Interviewer: The target is a 4'-phosphopantetheinyl transferase family protein from Hyphomicrobiales, possibly a single domain of it.

Target sequence: MSRADRAPLWPFGVVGSISHSLSECGAVAGRSSSVLALGLDIEDDEPLGADLLPIICTPTEMERSGSSSRFGPKLIFVIKEAVYKSSAPSTGAFLDFQDVCVRTNDESGSFEAEIGNSEKPMSFGSRTINGIYLPFAGGIIALAARFR

Starting antibody Fv, numbered sequentially along each chain: VH: DVQLQESGPSLVKPSQTLSLTCSVTGDSVSLFPQSWIRKFPGNRLEYMGYVDHDGDTNYNPSLKSRISITRDTSKNQYYLDLNSVTTEDTATYYCANRGPRYWGQGTLVTVSA VL: DIVLTQSPATLSVTPGNSVSLSCRASQSVDDLLHWYQQKSHESPRLLIKAADELLSGIPSRFSGSGSGTDFTLSINSVETEDFGMYFCQQFFEDTATFGGGTKLEIK

A model of the two together, with the target as the first chain:
């Protein structure tokens, strides 16, 4: 896959997402009859810069990450990017990282992302997006899925 | 405070490439989609395309053969190249990010012989 | 390609009166329709995202409604600073499109 390519036009009845890191690329597809949207993110495992932590992670996520997470804030970043892409291009592009709170289950490799807007009464309240993540040699992959 | 600032030439000749730079402060081009939008005389807005946090691009189909959006994460900048311009490309060009949420001040580019 | 049609093209109003601006999409965009304001010599400003979510710092006299193909931006008791251009934008598909705009002007 060329880095210059746009996301392809998906065939009728198909939704999908494409992602790449420096060393890997991937794609995922699903039937649009069952899947509303998909978001795939692949990142290397290079740690986030310390100055990015308070931008990307909520205070709650920082507490959890400091006490028990094997993958730390980098995993939170990868999950949030996958979540944004599953909402993308429209809803995810407007969300700040602080509007999303991620909870992971290391045994299952699953996550739950809660989306909320604390500035006003929510027209859609807290929204939950679920997915899975998988560490691999040199990186982390996350997949967020929204089902019909 | 997030600030975006366009820079580049204000006059370009037909058939040349229009090249613009967006400098971003208070935000990171590696975290959010970075886009270019233009406003034609007569107040019509056109979304030109974006580059996402992975460096993947998505372009307006009407521009796809002529447009390139690239970035330099070390400089916190991203760029527009629009090839083979005509007088119909005369517009105010905005850089913007997050869907867009934040906009630059805009720069008028005139394409004229 | 999703076409957004805004009406009216120009809307003249006396300050203090209320107005509604229409945006119609050529196909459903669910609630992924956003509203921007652009005053003379300024950059566009996001007012409302996702049909009805008012951005922080935007006066409460602005509100949005609609879903699917028909959307409305309402301004209760228009103030002099509200005059300018209003654009709807969809970002449901891979690329965004804008409506043609409604010019709000003093009557």
């Amino acid at each position: 896959m060329s880095r210059a390519d746009r996301a392809p036009l998906w065939p009728f009845g198909v939704v999908g997402s494409i992602s790449h890191s420096l060393s890997e690329c991937g794609a995922v597809a699903g039937r649009s009859s069952s899947v509303l949207a998909l978001g795939l993110d692949i990142e290397d495992d290079e740690p986030l810069g310390a100055d990015l932590l308070p931008i990307i992670c909520t205070p709650t996520e920082m507490e959890r990450s400091g006490s028990s997470s094997r993958f730390g804030p980098k995993l939170i970043f990868v999950i949030k990017e996958a979540v944004y892409k599953s909402s993308a291009p429209s809803t995810g592009a407007f969300l700040d990282f602080q509007d999303v709170c991620v909870r992971t289950n290391d045994e299952s490799g699953s996550f739950e992302a809660e989306i909320g807007n604390s500035e006003k009464p929510m027209s859609f309240g807290s929204r939950t997006i679920n997915g899975i993540y998988l560490p691999f040699a040199g990186g982390i992959i996350a997949l967020a899925a929204r089902f019909r | 405070d997030v600030q975006l600032q366009e820079s580049g030439p204000s006059l370009v000749k037909p058939s040349q490439t229009l090249s613009l730079t967006c400098s971003v402060t208070g935000d990171s081009v590696s975290l959010f989609p970075q886009s270019w939008i233009r406003k034609f005389p007569g107040n019509r807005l056109e979304y030109m395309g974006y580059v996402d946090h992975d460096g993947d691009t998505n372009y307006n189909p009407s521009l796809k053969s002529r447009i390139s959006i690239t970035r330099d994460t070390s400089k916190n900048q991203y760029y527009l190249d629009l090839n083979s311009v005509t007088t119909e490309d005369t517009a105010t060009y905005y850089c913007a990010n997050r869907g867009p949420r934040y906009w630059g001040q805009g720069t008028l580019v005139t394409v004229s012989a | 390609d999703i076409v957004l049609t805004q009406s009216p093209a120009t809307l003249s109003v006396t300050p203090g009166n209320s107005v509604s601006l229409s945006c119609r999409a050529s196909q459903s965009v669910d609630d992924l329709l956003h509203w921007y304001q652009q005053k003379s010599h300024e950059s566009p400003r996001l007012l409302i995202k996702a049909a009805d979510e008012l951005l922080s710092g935007i006066p409460s006299r602005f509100s949005g409604s609609g879903s699917g193909t028909d959307f409305t931006l309402s301004i209760n008791s228009v103030e002099t600073e509200d005059f300018g251009m209003y654009f709807c934008q969809q970002f449901f598909e891979d690329t965004a499109t804008f409506g043609g705009g409604t010019k709000l002007e003093i009557k």

Designer: Every structure and binding outcome we discuss is a computed prediction, not a measurement.

Interviewer: Light Glu93, in CDR-L3, grazes target Pro89. Does light E93M weaken or strengthen the binder's grip?

Designer: Neither, the predicted grip is essentially unchanged. Methionine also just brushes Pro89, so it probably buries too little surface to matter. The starting design remains the parent, our best so far.

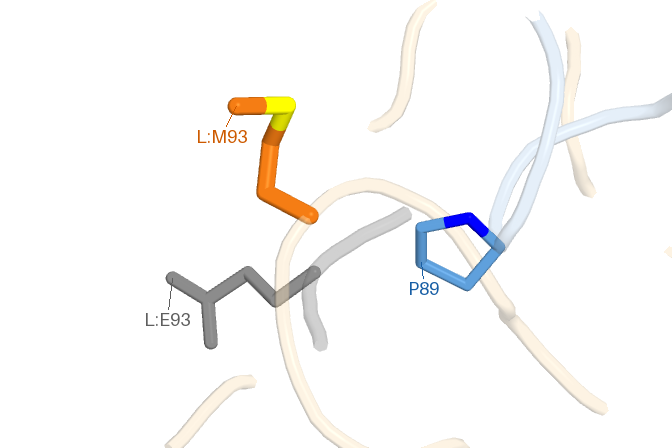
Light E93M is shown beside target Pro89, with the old side chain gray, the new one orange and the target blue. The close-ups each come from a single predicted structure, whose polar contacts are dashed; the text counts only contacts that most of the models share.

Interviewer: Light Leu32 skims target Ser90 and Thr91, and light Phe92 skims target Pro89 and Ser90. Suppose I claim that light L32F/F92Y binds better than the parent.

Designer: I disagree; it is predicted to be about equal. Light Phe32 now rests against Thr91, while light Tyr92 only grazes Pro89. The added packing brings no clear net benefit, and neither replacement is kept.

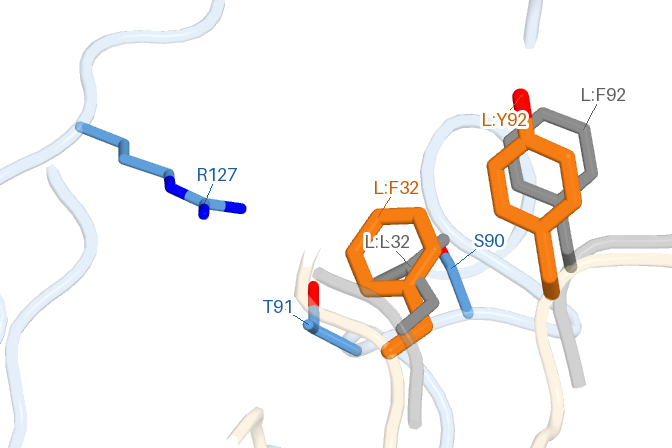
Light L32F/F92Y is shown with target Ser90, Thr91 and Arg127.

Interviewer: Heavy Pro100, in CDR-H3, makes glancing contact with target Phe94, as light Leu32 does with target Ser90 and Thr91. Is the heavy P100Q/light L32F mutant a stronger binder?

Designer: Yes, it is predicted to be stronger, and it becomes the parent. Heavy Gln100 lies against Phe94, and light Phe32 against Thr91. The pose shifts, bringing heavy Phe32, Tyr50 and His53 onto target Ile55, Ala93 and Phe77, respectively, although heavy Arg98 loses its salt bridge to target Asp96. Broader packing may explain the gain, but neither replacement appears alone, so I can't divide the credit.

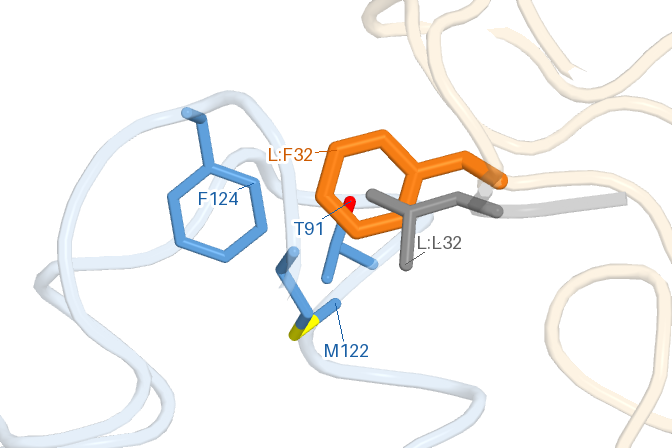
Light L32F is shown with target Thr91, Met122 and Phe124, the old binder superimposed on the new pose.

Interviewer: Light Phe91 lies against target Ser90, Thr91 and Phe94, with backbone hydrogen bonds to the first two. Does light F91I loosen or tighten the hold?

Designer: Neither, in the prediction, so the parent stays. Isoleucine keeps the Phe94 contact and the bond to Thr91, while light Asp30 and Phe92 gain contacts with target Met122 and Phe124. A smaller hydrophobic side chain seems sufficient.

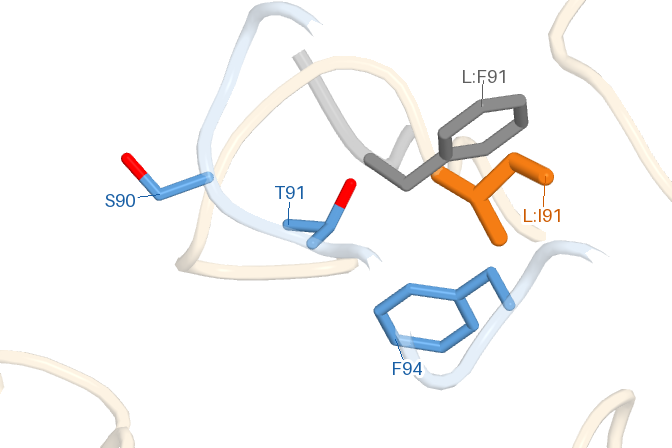
Light F91I is shown with target Ser90, Thr91 and Phe94.

Interviewer: Heavy Tyr50, in CDR-H2, rests on target Ala93. My claim is that heavy Y50N improves on the parent. Agree or disagree?

Designer: Disagree; it is predicted to bind worse and is dropped. The mutant can't be placed reliably on the target, so its contacts are unknown. Small, polar asparagine plausibly fails to cover alanine as an aromatic ring does.

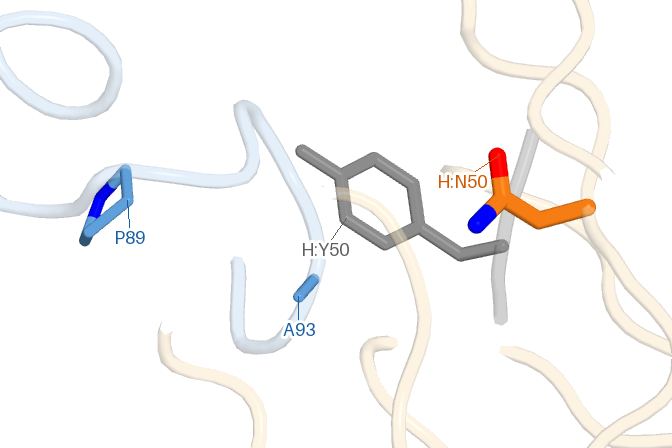
Heavy Y50N is shown with target Pro89 and Ala93.

Interviewer: Heavy Tyr59, also in CDR-H2, just reaches target Ala4. Is heavy Y59R a stronger binder than the parent?

Designer: No, its computed binding is equivalent, and tyrosine stays. Arginine forms a salt bridge with target Asp5, but the attraction may only repay the cost of taking both charges out of water.

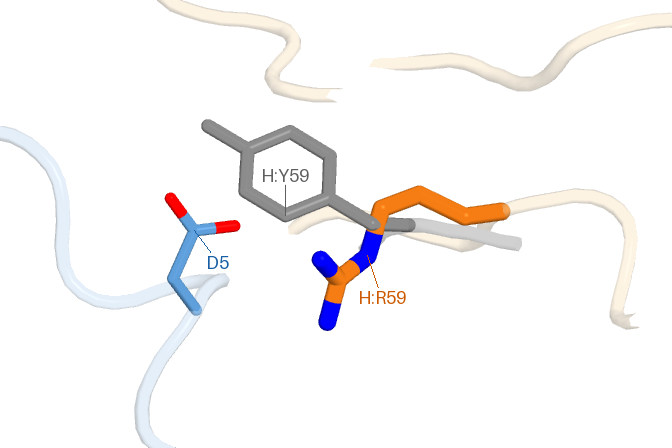
Heavy Y59R is shown with target Asp5.

Interviewer: Heavy Asp52 has no consistent target contact, whereas light Phe91 meets target Ser90, Thr91 and Phe94. Does heavy D52N/light F91K weaken or strengthen the grip?

Designer: It greatly weakens the predicted grip, so both replacements are discarded. No dependable pose emerges. Burying lysine's charge beside Phe94 could be costly, but losing the aspartate could also disturb CDR-H2, and this mutant can't separate the two.

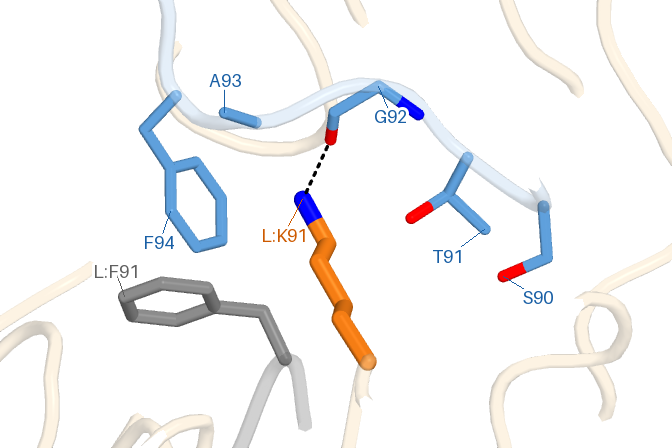
Light F91K is shown with the target stretch from Ser90 to Phe94.

Interviewer: Heavy Gly99, in CDR-H3, shares a backbone-to-backbone hydrogen bond with target Ala93. Would you agree that heavy G99R makes a better binder?

Designer: No, its modelled binding is worse, and glycine stays. Arginine reaches target Phe94, but the pose moves and the backbone bond disappears. Heavy Tyr50 leaves Ala93, and heavy Arg98 loses target Glu81 and Tyr84. Glycine probably allows a close approach that a long side chain obstructs.

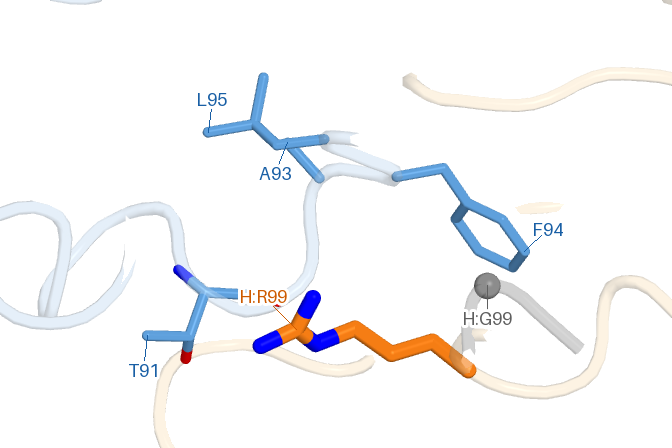
Heavy G99R is shown with target Thr91, Ala93, Phe94 and Leu95, the old binder superimposed on the new pose.

Interviewer: Heavy Asp54, in CDR-H2, forms a salt bridge with target Lys85 but sits near the like charges of target Asp41 and Glu43. Is heavy D54T stronger than the parent?

Designer: No, it is predicted to be weaker and is set aside. Threonine makes no lasting target contact. The salt bridge apparently outweighs any repulsion from the neighbouring acids.

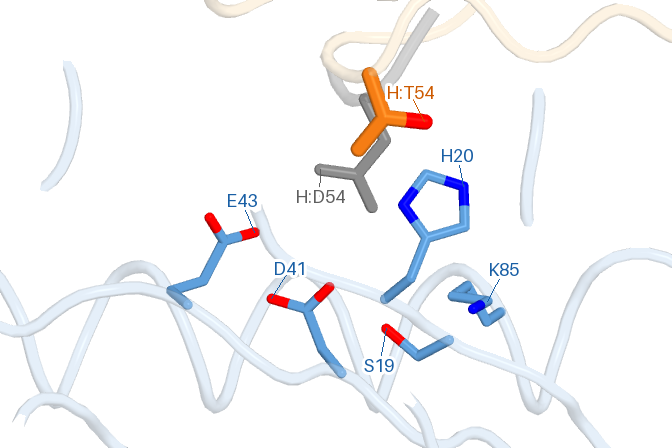
Heavy D54T is shown with target Ser19, His20, Asp41, Glu43 and Lys85.

Interviewer: Light Asp31, in CDR-L1, touches target Lys120 and pairs with target Arg127. Light Phe91 still meets target Ser90, Thr91 and Phe94. Does light D31Q/F91V weaken or strengthen binding?

Designer: Neither, predicted binding is about the same, and the parent stands. Glutamine loses the salt bridge and only skims target Lys120, Pro121 and Met122, while valine holds on to Phe94. That hydrophobic contact may matter more than those lost.

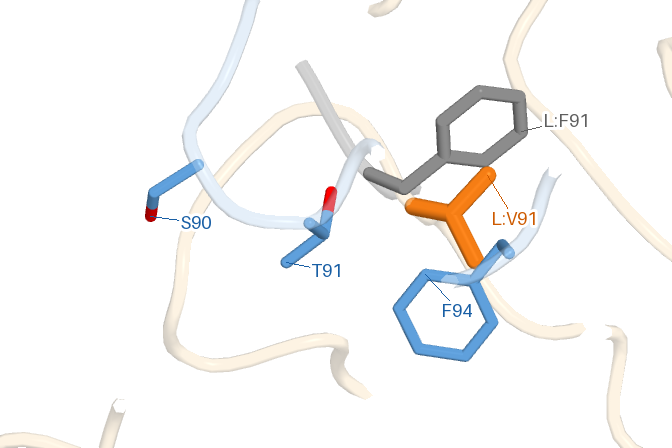
Light F91V is shown with target Ser90, Thr91 and Phe94.

Interviewer: Heavy Arg98, in CDR-H3, forms a salt bridge with target Glu81. It also lies along the target's Tyr84, Leu95 and Asp96 and hydrogen-bonds to its backbone at Gly92 and Leu95. Say I claim heavy R98Y binds better.

Designer: I disagree; it is expected to bind worse, so arginine stays. Tyrosine merely brushes Asp96. New contacts elsewhere, including a salt bridge from heavy Asp56 to target Lys85, don't compensate. A neutral ring probably can't reproduce arginine's charge and multiple hydrogen bonds.

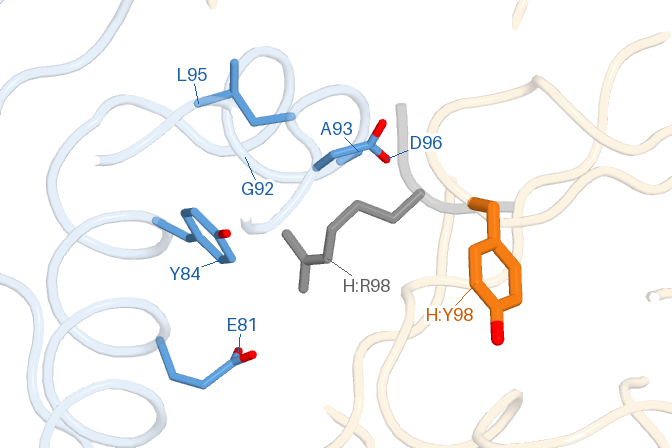
Heavy R98Y is shown with target Glu81, Tyr84, Gly92, Leu95 and Asp96.

Interviewer: Light Asp94, in CDR-L3, has only faint contact with target Pro89 and Ser90. Is the light D94F mutant a stronger binder?

Designer: Yes, it is computed to be stronger and becomes the parent. The ring settles against both residues, and proline's nonpolar surface likely suits it better than a carboxylate. The pose shifts too: heavy Pro33 meets target Ala93, and heavy Arg98 trades its salt bridge with target Glu81 for one with target Asp96.

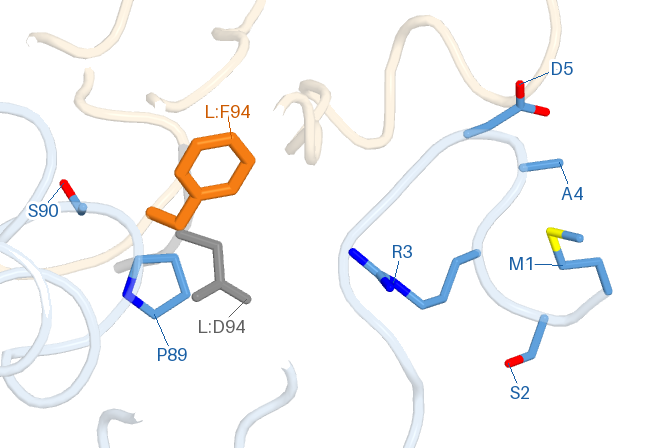
Light D94F is shown with target Pro89, Ser90 and the stretch from Met1 to Asp5.

Interviewer: Heavy Pro33, in CDR-H1, now sits against target Ala93. Does heavy P33Y loosen or tighten the grip?

Designer: It tightens the predicted grip, and this mutant is the new parent. Tyrosine keeps Ala93 and adds target Tyr84 and Gly92, probably filling space that proline leaves open. As the pose adjusts, light His34 bonds to the backbone of target Phe94, and light Phe91 gains target Leu95 while losing its hydrogen bonding to target Thr91.

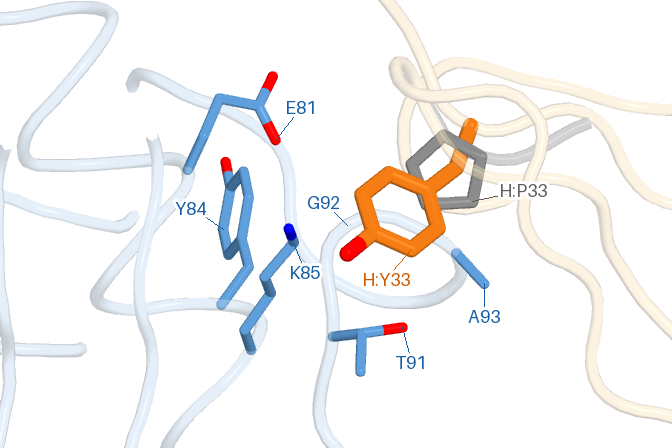
Heavy P33Y is shown with target Glu81, Tyr84, Lys85, Gly92 and Ala93.

Interviewer: Heavy Phe32 nestles against target Ile55 and Phe97. I claim heavy F32G is a better binder. Agree or disagree?

Designer: Disagree; predicted binding is worse, and the parent is retained. In a shifted pose, glycine makes a backbone hydrogen bond to target Glu81, and heavy Leu31 and Arg98 move onto Phe97. These contacts apparently can't make up for the missing ring.

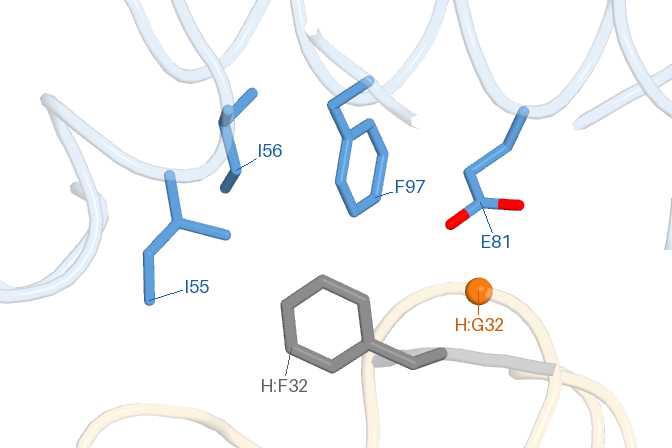
Heavy F32G is shown with target Ile55, Ile56, Glu81 and Phe97.

Interviewer: Heavy Leu31 contacts target Leu52 and Phe77, beside heavy Phe32 on target Ile55 and Phe97. Is heavy L31I/F32G stronger than the parent?

Designer: No, it is predicted to be equivalent and isn't carried forward. Glycine again bonds to target Glu81, while isoleucine spans target Leu52, Ile56, Phe77 and Phe97. Since F32G alone does worse, L31I appears to compensate, probably by covering more of this hydrophobic patch.

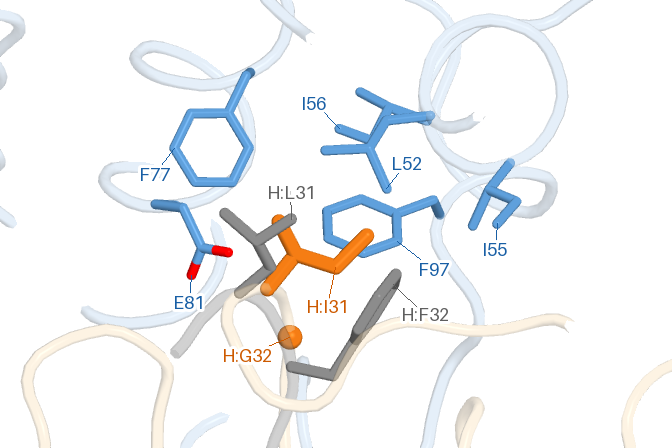
Heavy L31I/F32G is shown with target Leu52, Ile55, Ile56, Phe77, Glu81 and Phe97.

Interviewer: Which design is best overall?

Designer: The one carrying heavy P33Y/P100Q and light L32F/D94F. It is predicted to bind far better than the starting design, with moderate confidence in its interface.

Its sequence: VH: DVQLQESGPSLVKPSQTLSLTCSVTGDSVSLFYQSWIRKFPGNRLEYMGYVDHDGDTNYNPSLKSRISITRDTSKNQYYLDLNSVTTEDTATYYCANRGQRYWGQGTLVTVSA VL: DIVLTQSPATLSVTPGNSVSLSCRASQSVDDFLHWYQQKSHESPRLLIKAADELLSGIPSRFSGSGSGTDFTLSINSVETEDFGMYFCQQFFEFTATFGGGTKLEIK

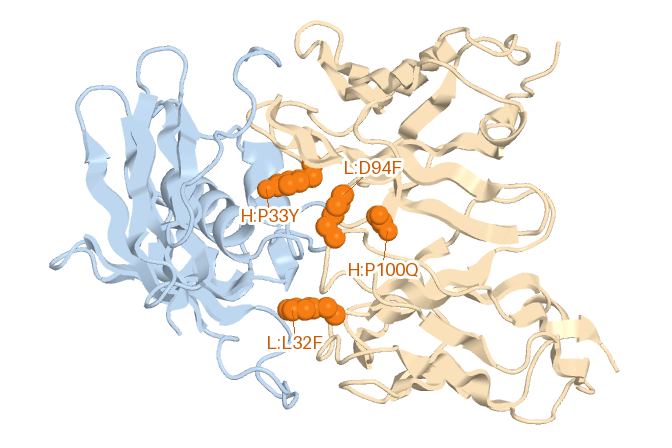
The final complex is shown with the target pale blue, the binder pale orange and the replaced side chains as orange spheres.

Interviewer: What does this target want from a binder?

Designer: The predictions favor aromatic rings along the target loop from Pro89 to Phe94: tyrosines at heavy 33 and 50, and phenylalanine at light 94. Light 91 accepts several hydrophobic side chains against target Phe94, and heavy Gln100 and light Phe32 are supported as a pair. Heavy 31 and 32 should together cover the nonpolar patch around target Phe77 and Phe97.

Among polar contacts, they favor aspartate at heavy 54, facing target Lys85, and arginine at heavy 98, beside a target acid. Heavy His53 hydrogen-bonds to target Asp41, Glu43 and Glu81, though no mutant tests it. They argue against a long side chain at heavy 99, a small polar one at heavy 50, removing the ring at heavy 32 without compensation, and combining heavy D52N with light F91K.